The starting design is a 63-residue minibinder that rests its first helix, its second strand and a loop against an archease domain-containing protein from Actinomycetes.

Target sequence, possibly one domain of the full protein: MERRPARGHRNIPHTADVRIEAWAPDREGCVAEAVTALVDTFVDTTGAAADGETDFRVPPGADADLLVGVLDEVIFRMETAGELPLETEVRAAGDGGLAVRWRTTGTDAVELVGAVPKAVSLHELCFAAESAGWRCAVTLDV

Starting binder: HVGIYELTLIFSDGKEILKKPVDLESEEMLETLKRHFETVAEKYRKHAEENGLKLNISFKIIN

A model of the two together, with the target as the first chain:
Amino acid sequence: MERRPARGHRNIPHTADVRIEAWAPDREGCVAEAVTALVDTFVDTTGAAADGETDFRVPPGADADLLVGVLDEVIFRMETAGELPLETEVRAAGDGGLAVRWRTTGTDAVELVGAVPKAVSLHELCFAAESAGWRCAVTLDV
Amino acid sequence: HVGIYELTLIFSDGKEILKKPVDLESEEMLETLKRHFETVAEKYRKHAEENGLKLNISFKIIN
């Protein structure tokens, strides 16, 4: 393997997308882990403390619709209110939807360290029960 | 192949939430994306109304 020259530069083509994976023993835990994975793509949460709290509901839908609905809310609240979830609690709502509770921080309280996601992509979206629990894989447009 | 669509969400103050081309291979993919985009756009529309902003929303073929 050849070592690079002592000095140099180049342009490297790459896709703009980021892909996350998350897993947990149950569906709701997997959704919570997906929120953490999303935030971790672009936020350094070292030393951050939650100073806010919010609740929201995701309406009834297929499992993939539920996951996407929660991740859409992360981007929405970041864009409109400068809020980021530090802790996520997810529960089935009884109507086939989800109830979500976040403990939040402001974007001004953390350092952004990666490409900021603009949207959840449905391309190659995976979310299913597997033999060892639930797993998802999600592409983000950055 | 259905076409290449551009998805646009831009507030009247110039803040660009989304402006992206998407290549759609089937009518099923088109309907799925359209439904998701409308759901997202509705969130931003409600926010815009609550804050006295206008939102430019479009989902249109570009090729």

Along the binder's helix, H36 sits among target V68, D72, V120 and L122, while K43, Y44 and H47 gather around target F76. Binder K15 and I17 meet target E79, and binder K20 pairs with target D141.

However plausible they seem, all structures and binding effects here are computed, not measured. Each variant makes one swap in the reference, the best design so far, beginning with the starting binder.

## K43M

Binder K43, on the helix, forms a salt bridge with target E73 and lies against F76. Say we engineer K43M into the binder. Is the prediction gain, loss, or no real change in binding?

Result: Large loss. The variant has no reliable placement on the target. Methionine is similarly long but uncharged, so this reference may depend on the salt bridge to stay seated.

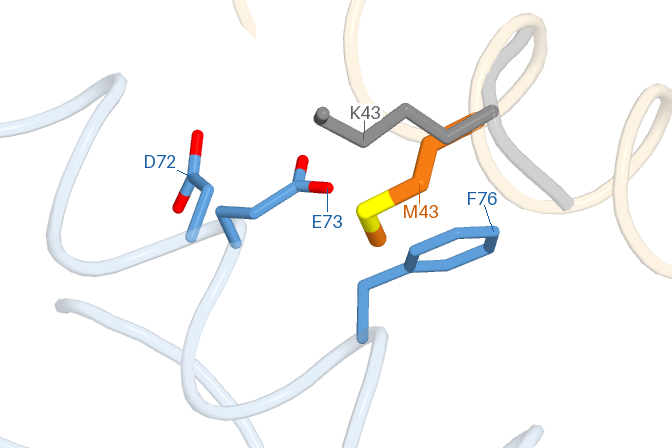
K43M laid onto the reference's pose, with the old side chain gray, the new one orange, and target D72, E73 and F76 blue. Dashes in these pictures mark polar contacts in a single prediction; the text goes by what most predictions agree on, which may be fewer bonds.

## Y44I

The next helix residue, Y44, presses against target F76, E79 and T80. Can you tell how predicted binding shifts, if at all, with Y44I?

Result: It shifts sharply downward, and no dependable bound arrangement emerges. A short, branched isoleucine probably cannot cover the surface that the ring spans.

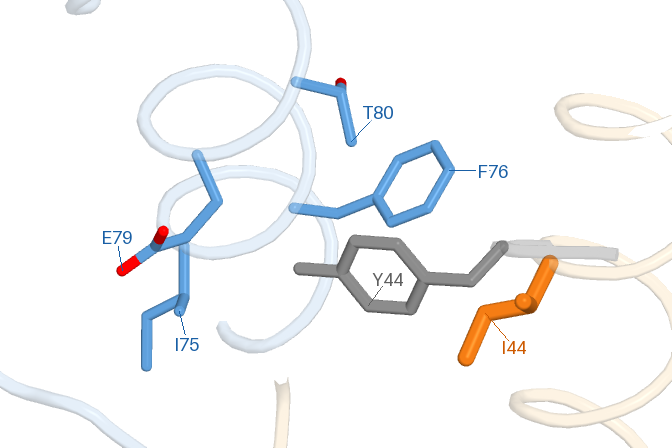
Y44I beside target I75, F76, E79 and T80.

## Y44M

Methionine offers a longer, more flexible replacement for the same tyrosine against target F76, E79 and T80. Predicted gain, loss or no change from Y44M?

Result: Large loss. The binder's position is again uncertain, suggesting that flexible reach is no substitute for a broad, flat ring.

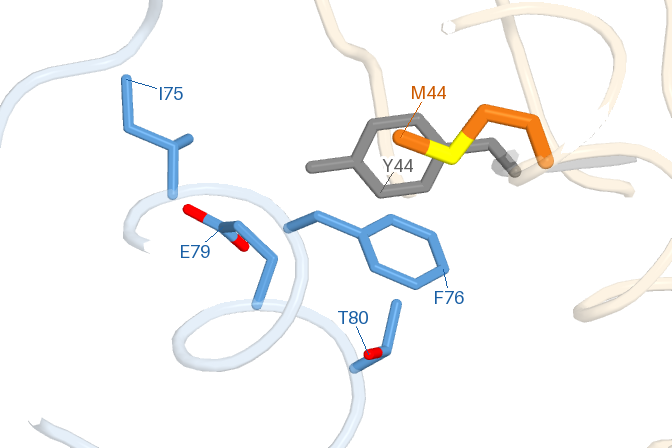
Y44M with target I75, F76, E79 and T80.

## H47R

One helical turn along, binder H47 rests on target F76 and T80. Is H47R predicted to be deleterious to binding?

Result: Yes, severely. The variant finds no convincing way to dock. Long, charged arginine may fit poorly where a compact ring lies against phenylalanine.

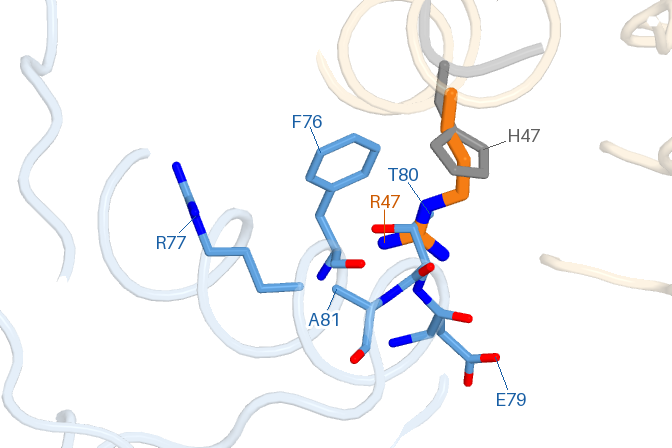
H47R laid onto the reference's pose, near target F76, R77, E79, T80 and A81.

## T32M

Earlier in the binder's helix, T32 only grazes target L122. Suppose we introduce T32M. Should we expect gain, loss, or no real change in binding?

Result: Loss. Methionine does settle against L122, and binder K19 meets target A119, but binder I17 loses contact with target E79. The added bulk may shift the binder, costing more than it adds.

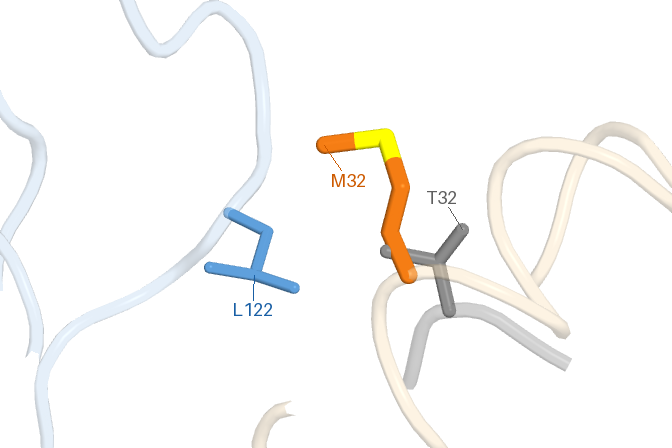
T32M next to target L122.

## I57A

Binder I57, on the third strand, has no lasting contact with the target. How does modelled binding shift, if at all, with I57A?

Result: It shifts strongly upward, and this variant becomes the reference. Alanine makes no lasting target contact either, so contacts do not explain the gain. An effect on the binder's own fold is one possibility.

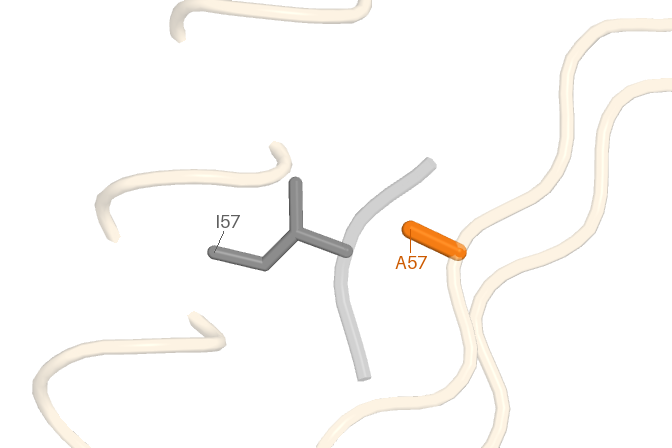
I57A, with no target residue near enough to draw.

## H47Y

Back on the helix, binder H47 still leans on target F76 and T80. Gain, loss or no change in predicted binding from H47Y?

Result: No real change, so histidine stays. Tyrosine keeps both contacts and adds a hydrogen bond to the T80 backbone. That bond may merely repay the cost of displacing water.

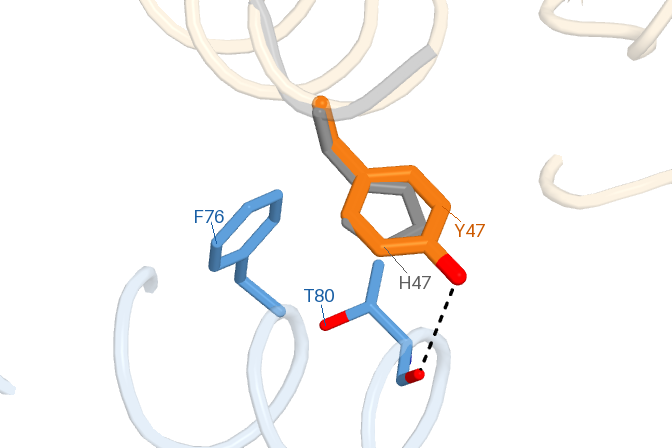
H47Y against target F76 and T80.

## H36I

Helix residue H36 nestles among target V68, D72, V120 and L122 and hydrogen-bonds to D72. Is H36I expected to harm binding?

Result: Yes, greatly. Isoleucine retains only V68, and binder K15 loses its hydrogen bond to the target's E79 backbone. Binder T32 and L33 now meet target L122, and binder R35 pairs with target D65, without making up the loss. This partly oily, partly charged site likely suits a ring that can also hydrogen-bond.

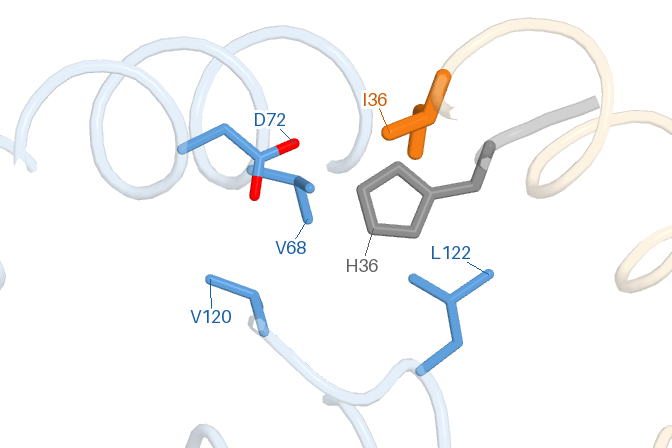
H36I among target V68, D72, V120 and L122.

## L18S

On the binder's second strand, L18 lightly brushes target K118 and A119. Say we build in L18S. Gain, loss, or no real change in computed binding?

Result: Large loss. Serine makes no persistent target contact. Binder K19 gains polar links to target E79 and K118, as does binder K20 to target D17, but H36 parts from target V120 and Y44 from target E79. Leucine's hydrophobic bulk may brace the helix for those contacts.

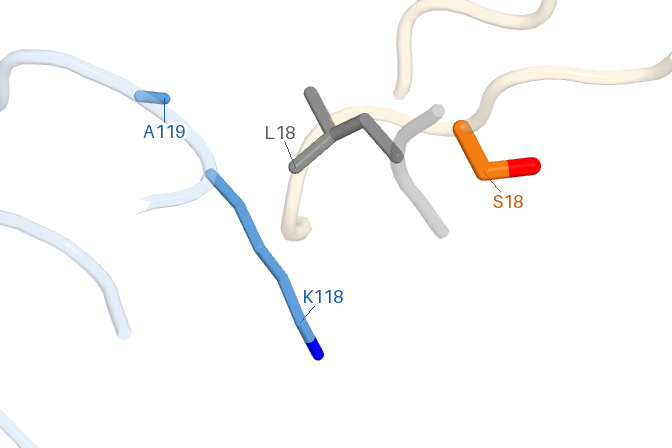
L18S near target K118 and A119.

## I17L

Its strand neighbour I17 only skims target E79 and K118 in this reference. Could you say how predicted binding moves, if at all, with I17L?

Result: It moves upward, and I17L joins I57A in the reference. Leucine lies properly against E79. With the same volume but a branch farther from the backbone, it probably reaches the glutamate's carbon chain more easily.

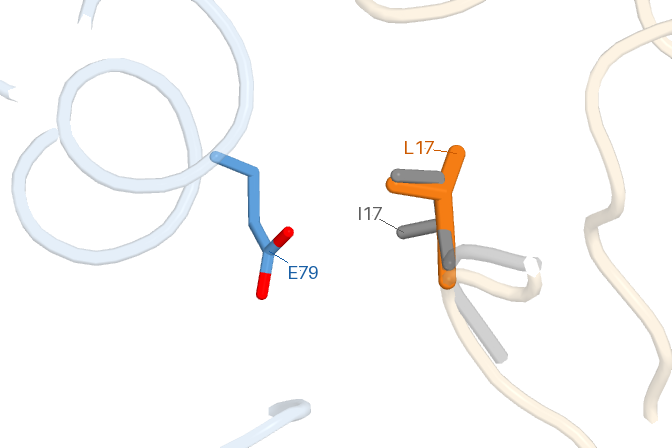
I17L beside target E79.

## H47F

Phenylalanine puts a nonpolar ring where binder H47 meets target F76 and T80. Expected gain, loss or no change from H47F?

Result: Essentially no change, and the reference stands. Both contacts survive. Since histidine, tyrosine and phenylalanine all serve while arginine does not, the ring seems to matter more than its polar groups.

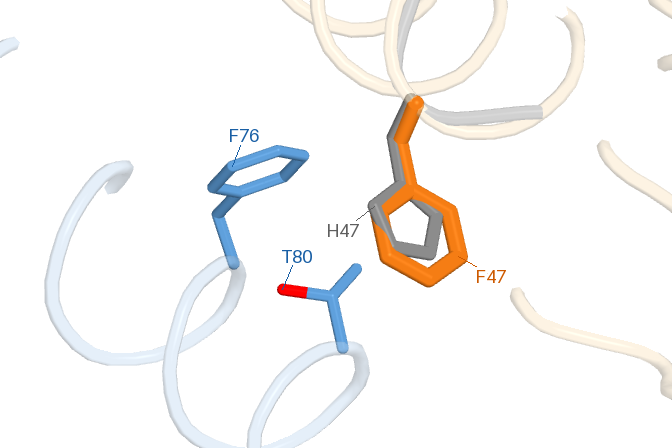
H47F against target F76 and T80.

## K15M

From a binder loop, K15 holds target E79 through a salt bridge and a hydrogen bond to its backbone. Is K15M deleterious to modelled binding?

Result: Yes, strongly. Methionine hardly reaches E79, and binder L17 loses its contact there too. Lysine's charged tip appears to secure this edge of the interface.

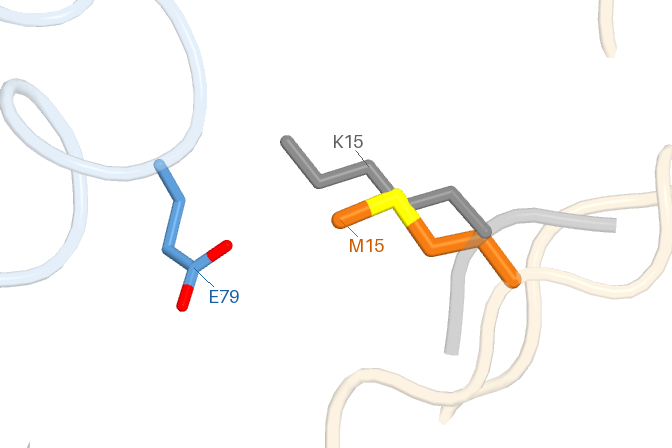
K15M near target E79.

## Y44L

Binder Y44 continues to cover target F76, E79 and T80. Say we put Y44L into the current reference. Is the prediction gain, loss, or no real change?

Result: Large loss, with no trustworthy placement of the binder. Leucine fares like isoleucine and methionine, so hydrophobicity alone seems insufficient. These swaps do not separate the role of tyrosine's ring from that of its hydroxyl.

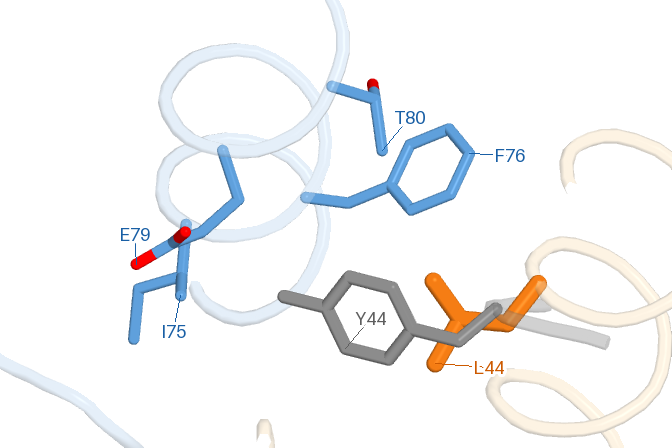
Y44L with target I75, F76, E79 and T80.

## K43E

Glutamate reverses the charge of binder K43, which pairs with target E73 and touches F76. How, if at all, is binding expected to shift with K43E?

Result: It shifts far downward, leaving the bound arrangement unresolved. The likely cause is repulsion from E73, possibly reinforced by the neighbouring target D72.

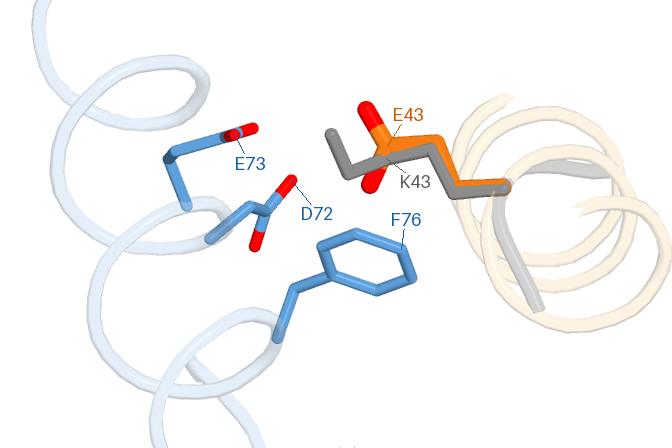
K43E laid onto the reference's pose, beside target D72, E73 and F76.

## V40Y

In the middle of the binder's helix, V40 makes only glancing contact with target D72. Predicted gain, loss or no change from V40Y?

Result: Large loss. Tyrosine reaches target D72 and A119 and hydrogen-bonds to the K118 backbone, but binder L17 comes off target E79, and H36 no longer presses on D72. The big ring may wedge the surfaces apart.

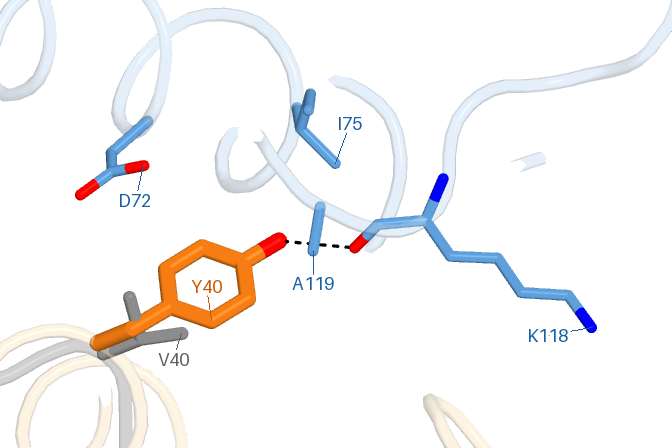
V40Y among target D72, I75, K118 and A119.

## L7R

Binder L7, on the first strand, makes no sustained contact with the target. Is L7R predicted to be deleterious to binding?

Result: No; it is advantageous, and the reference takes it on. Arginine forms a salt bridge with target D141, while binder K20 pairs with target D17 and binder L33 meets target L122. A long, positive side chain plausibly suits this acidic patch.

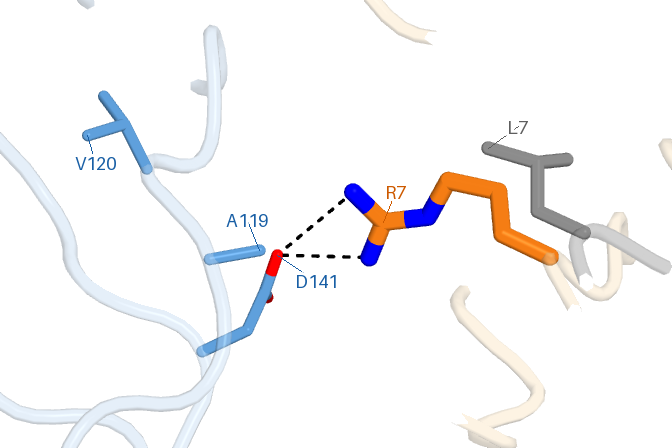
L7R near target A119, V120 and D141.

## L33T

Helix residue L33 now rests against target L122. Suppose we engineer L33T into the binder. Gain, loss, or no real change in modelled binding?

Result: Gain, and L33T is carried forward. Threonine only brushes L122, while binder M29 comes to lie against it. The smaller side chain may make room for a better fit.

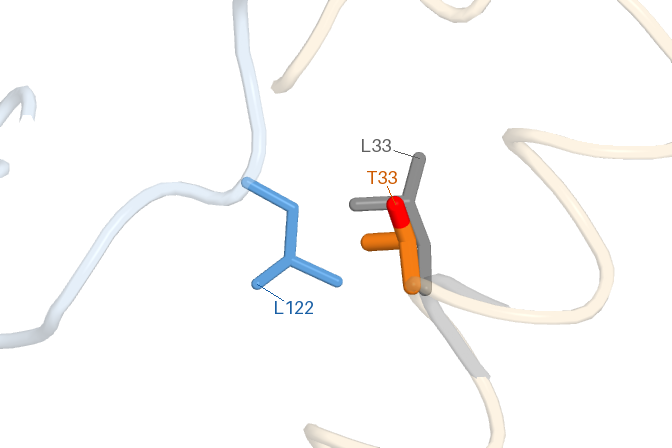
L33T next to target L122.

## R7Y

Binder R7 is salt-bridged to target D141. Can you tell how computed binding shifts, if at all, with R7Y?

Result: It shifts downward, so arginine stays. Tyrosine hydrogen-bonds to D141, and binder K15 trades packing against target E79 for a hydrogen bond to its backbone. A neutral hydroxyl is probably a poorer partner for D141 than a positive charge.

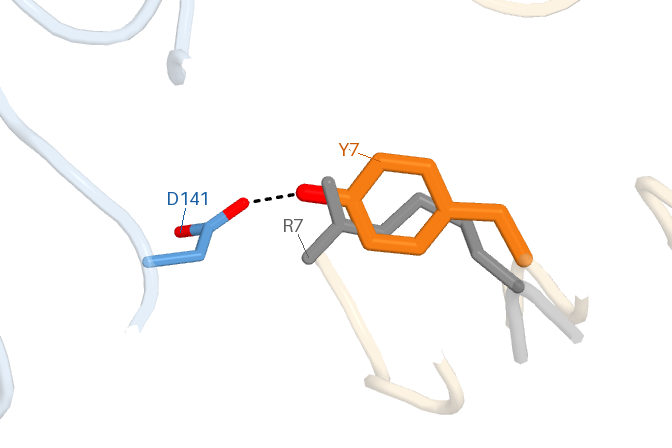
R7Y beside target D141.

## K43M revisited

Binder K43 still pairs with target E73 and lies against F76. Gain, loss or no change in predicted binding from K43M in this reference?

Result: No real change, and lysine stays. Methionine fits against target D72, E73 and F76. The same swap is very costly in the starting design, so the intervening swaps may together make the salt bridge dispensable.

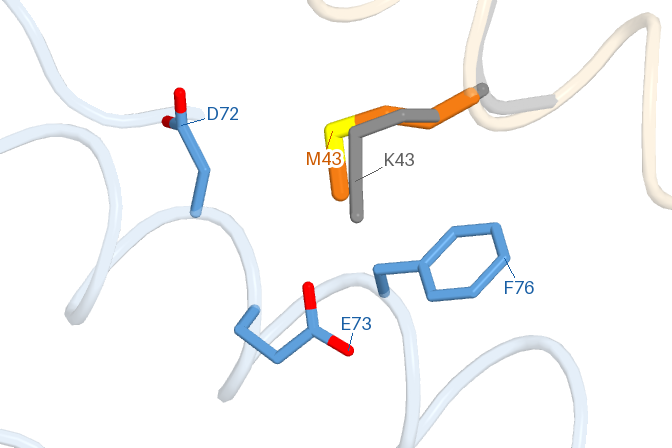
K43M with target D72, E73 and F76.

## What the predictions favor

The best design is L7R/I17L/L33T/I57A, which ranks far above the start in predicted binding and has a confidently modelled interface.

Its sequence: HVGIYERTLIFSDGKELLKKPVDLESEEMLETTKRHFETVAEKYRKHAEENGLKLNASFKIIN

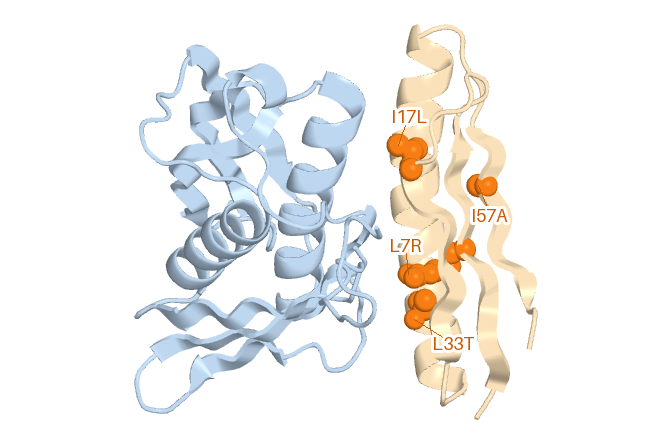
The whole final complex, with the target pale blue, the binder pale orange, and side chains that differ from the start as orange spheres.

The predictions favor a binder helix that presents rings: histidine at 36 for the mixed site around target D72, tyrosine at 44 across target F76, E79 and T80, and histidine, tyrosine or phenylalanine at 47. Lysine at 43 complements target E73, with methionine tolerated only in the improved background.

Beside the helix, they favor positive charges facing the target's acids, with binder K15 at E79, R7 at D141, and K20 at D17 and D141. Leucine suits binder positions 17 and 18. Smaller residues do better at 33 (threonine), at 40 (valine) and, away from the interface, at 57 (alanine).

They argue against aliphatic replacements at binder positions 15, 36 and 44, serine at 18, glutamate at 43 and arginine at 47. They also disfavor added bulk at 32 or 40, where new contacts come at the expense of existing ones.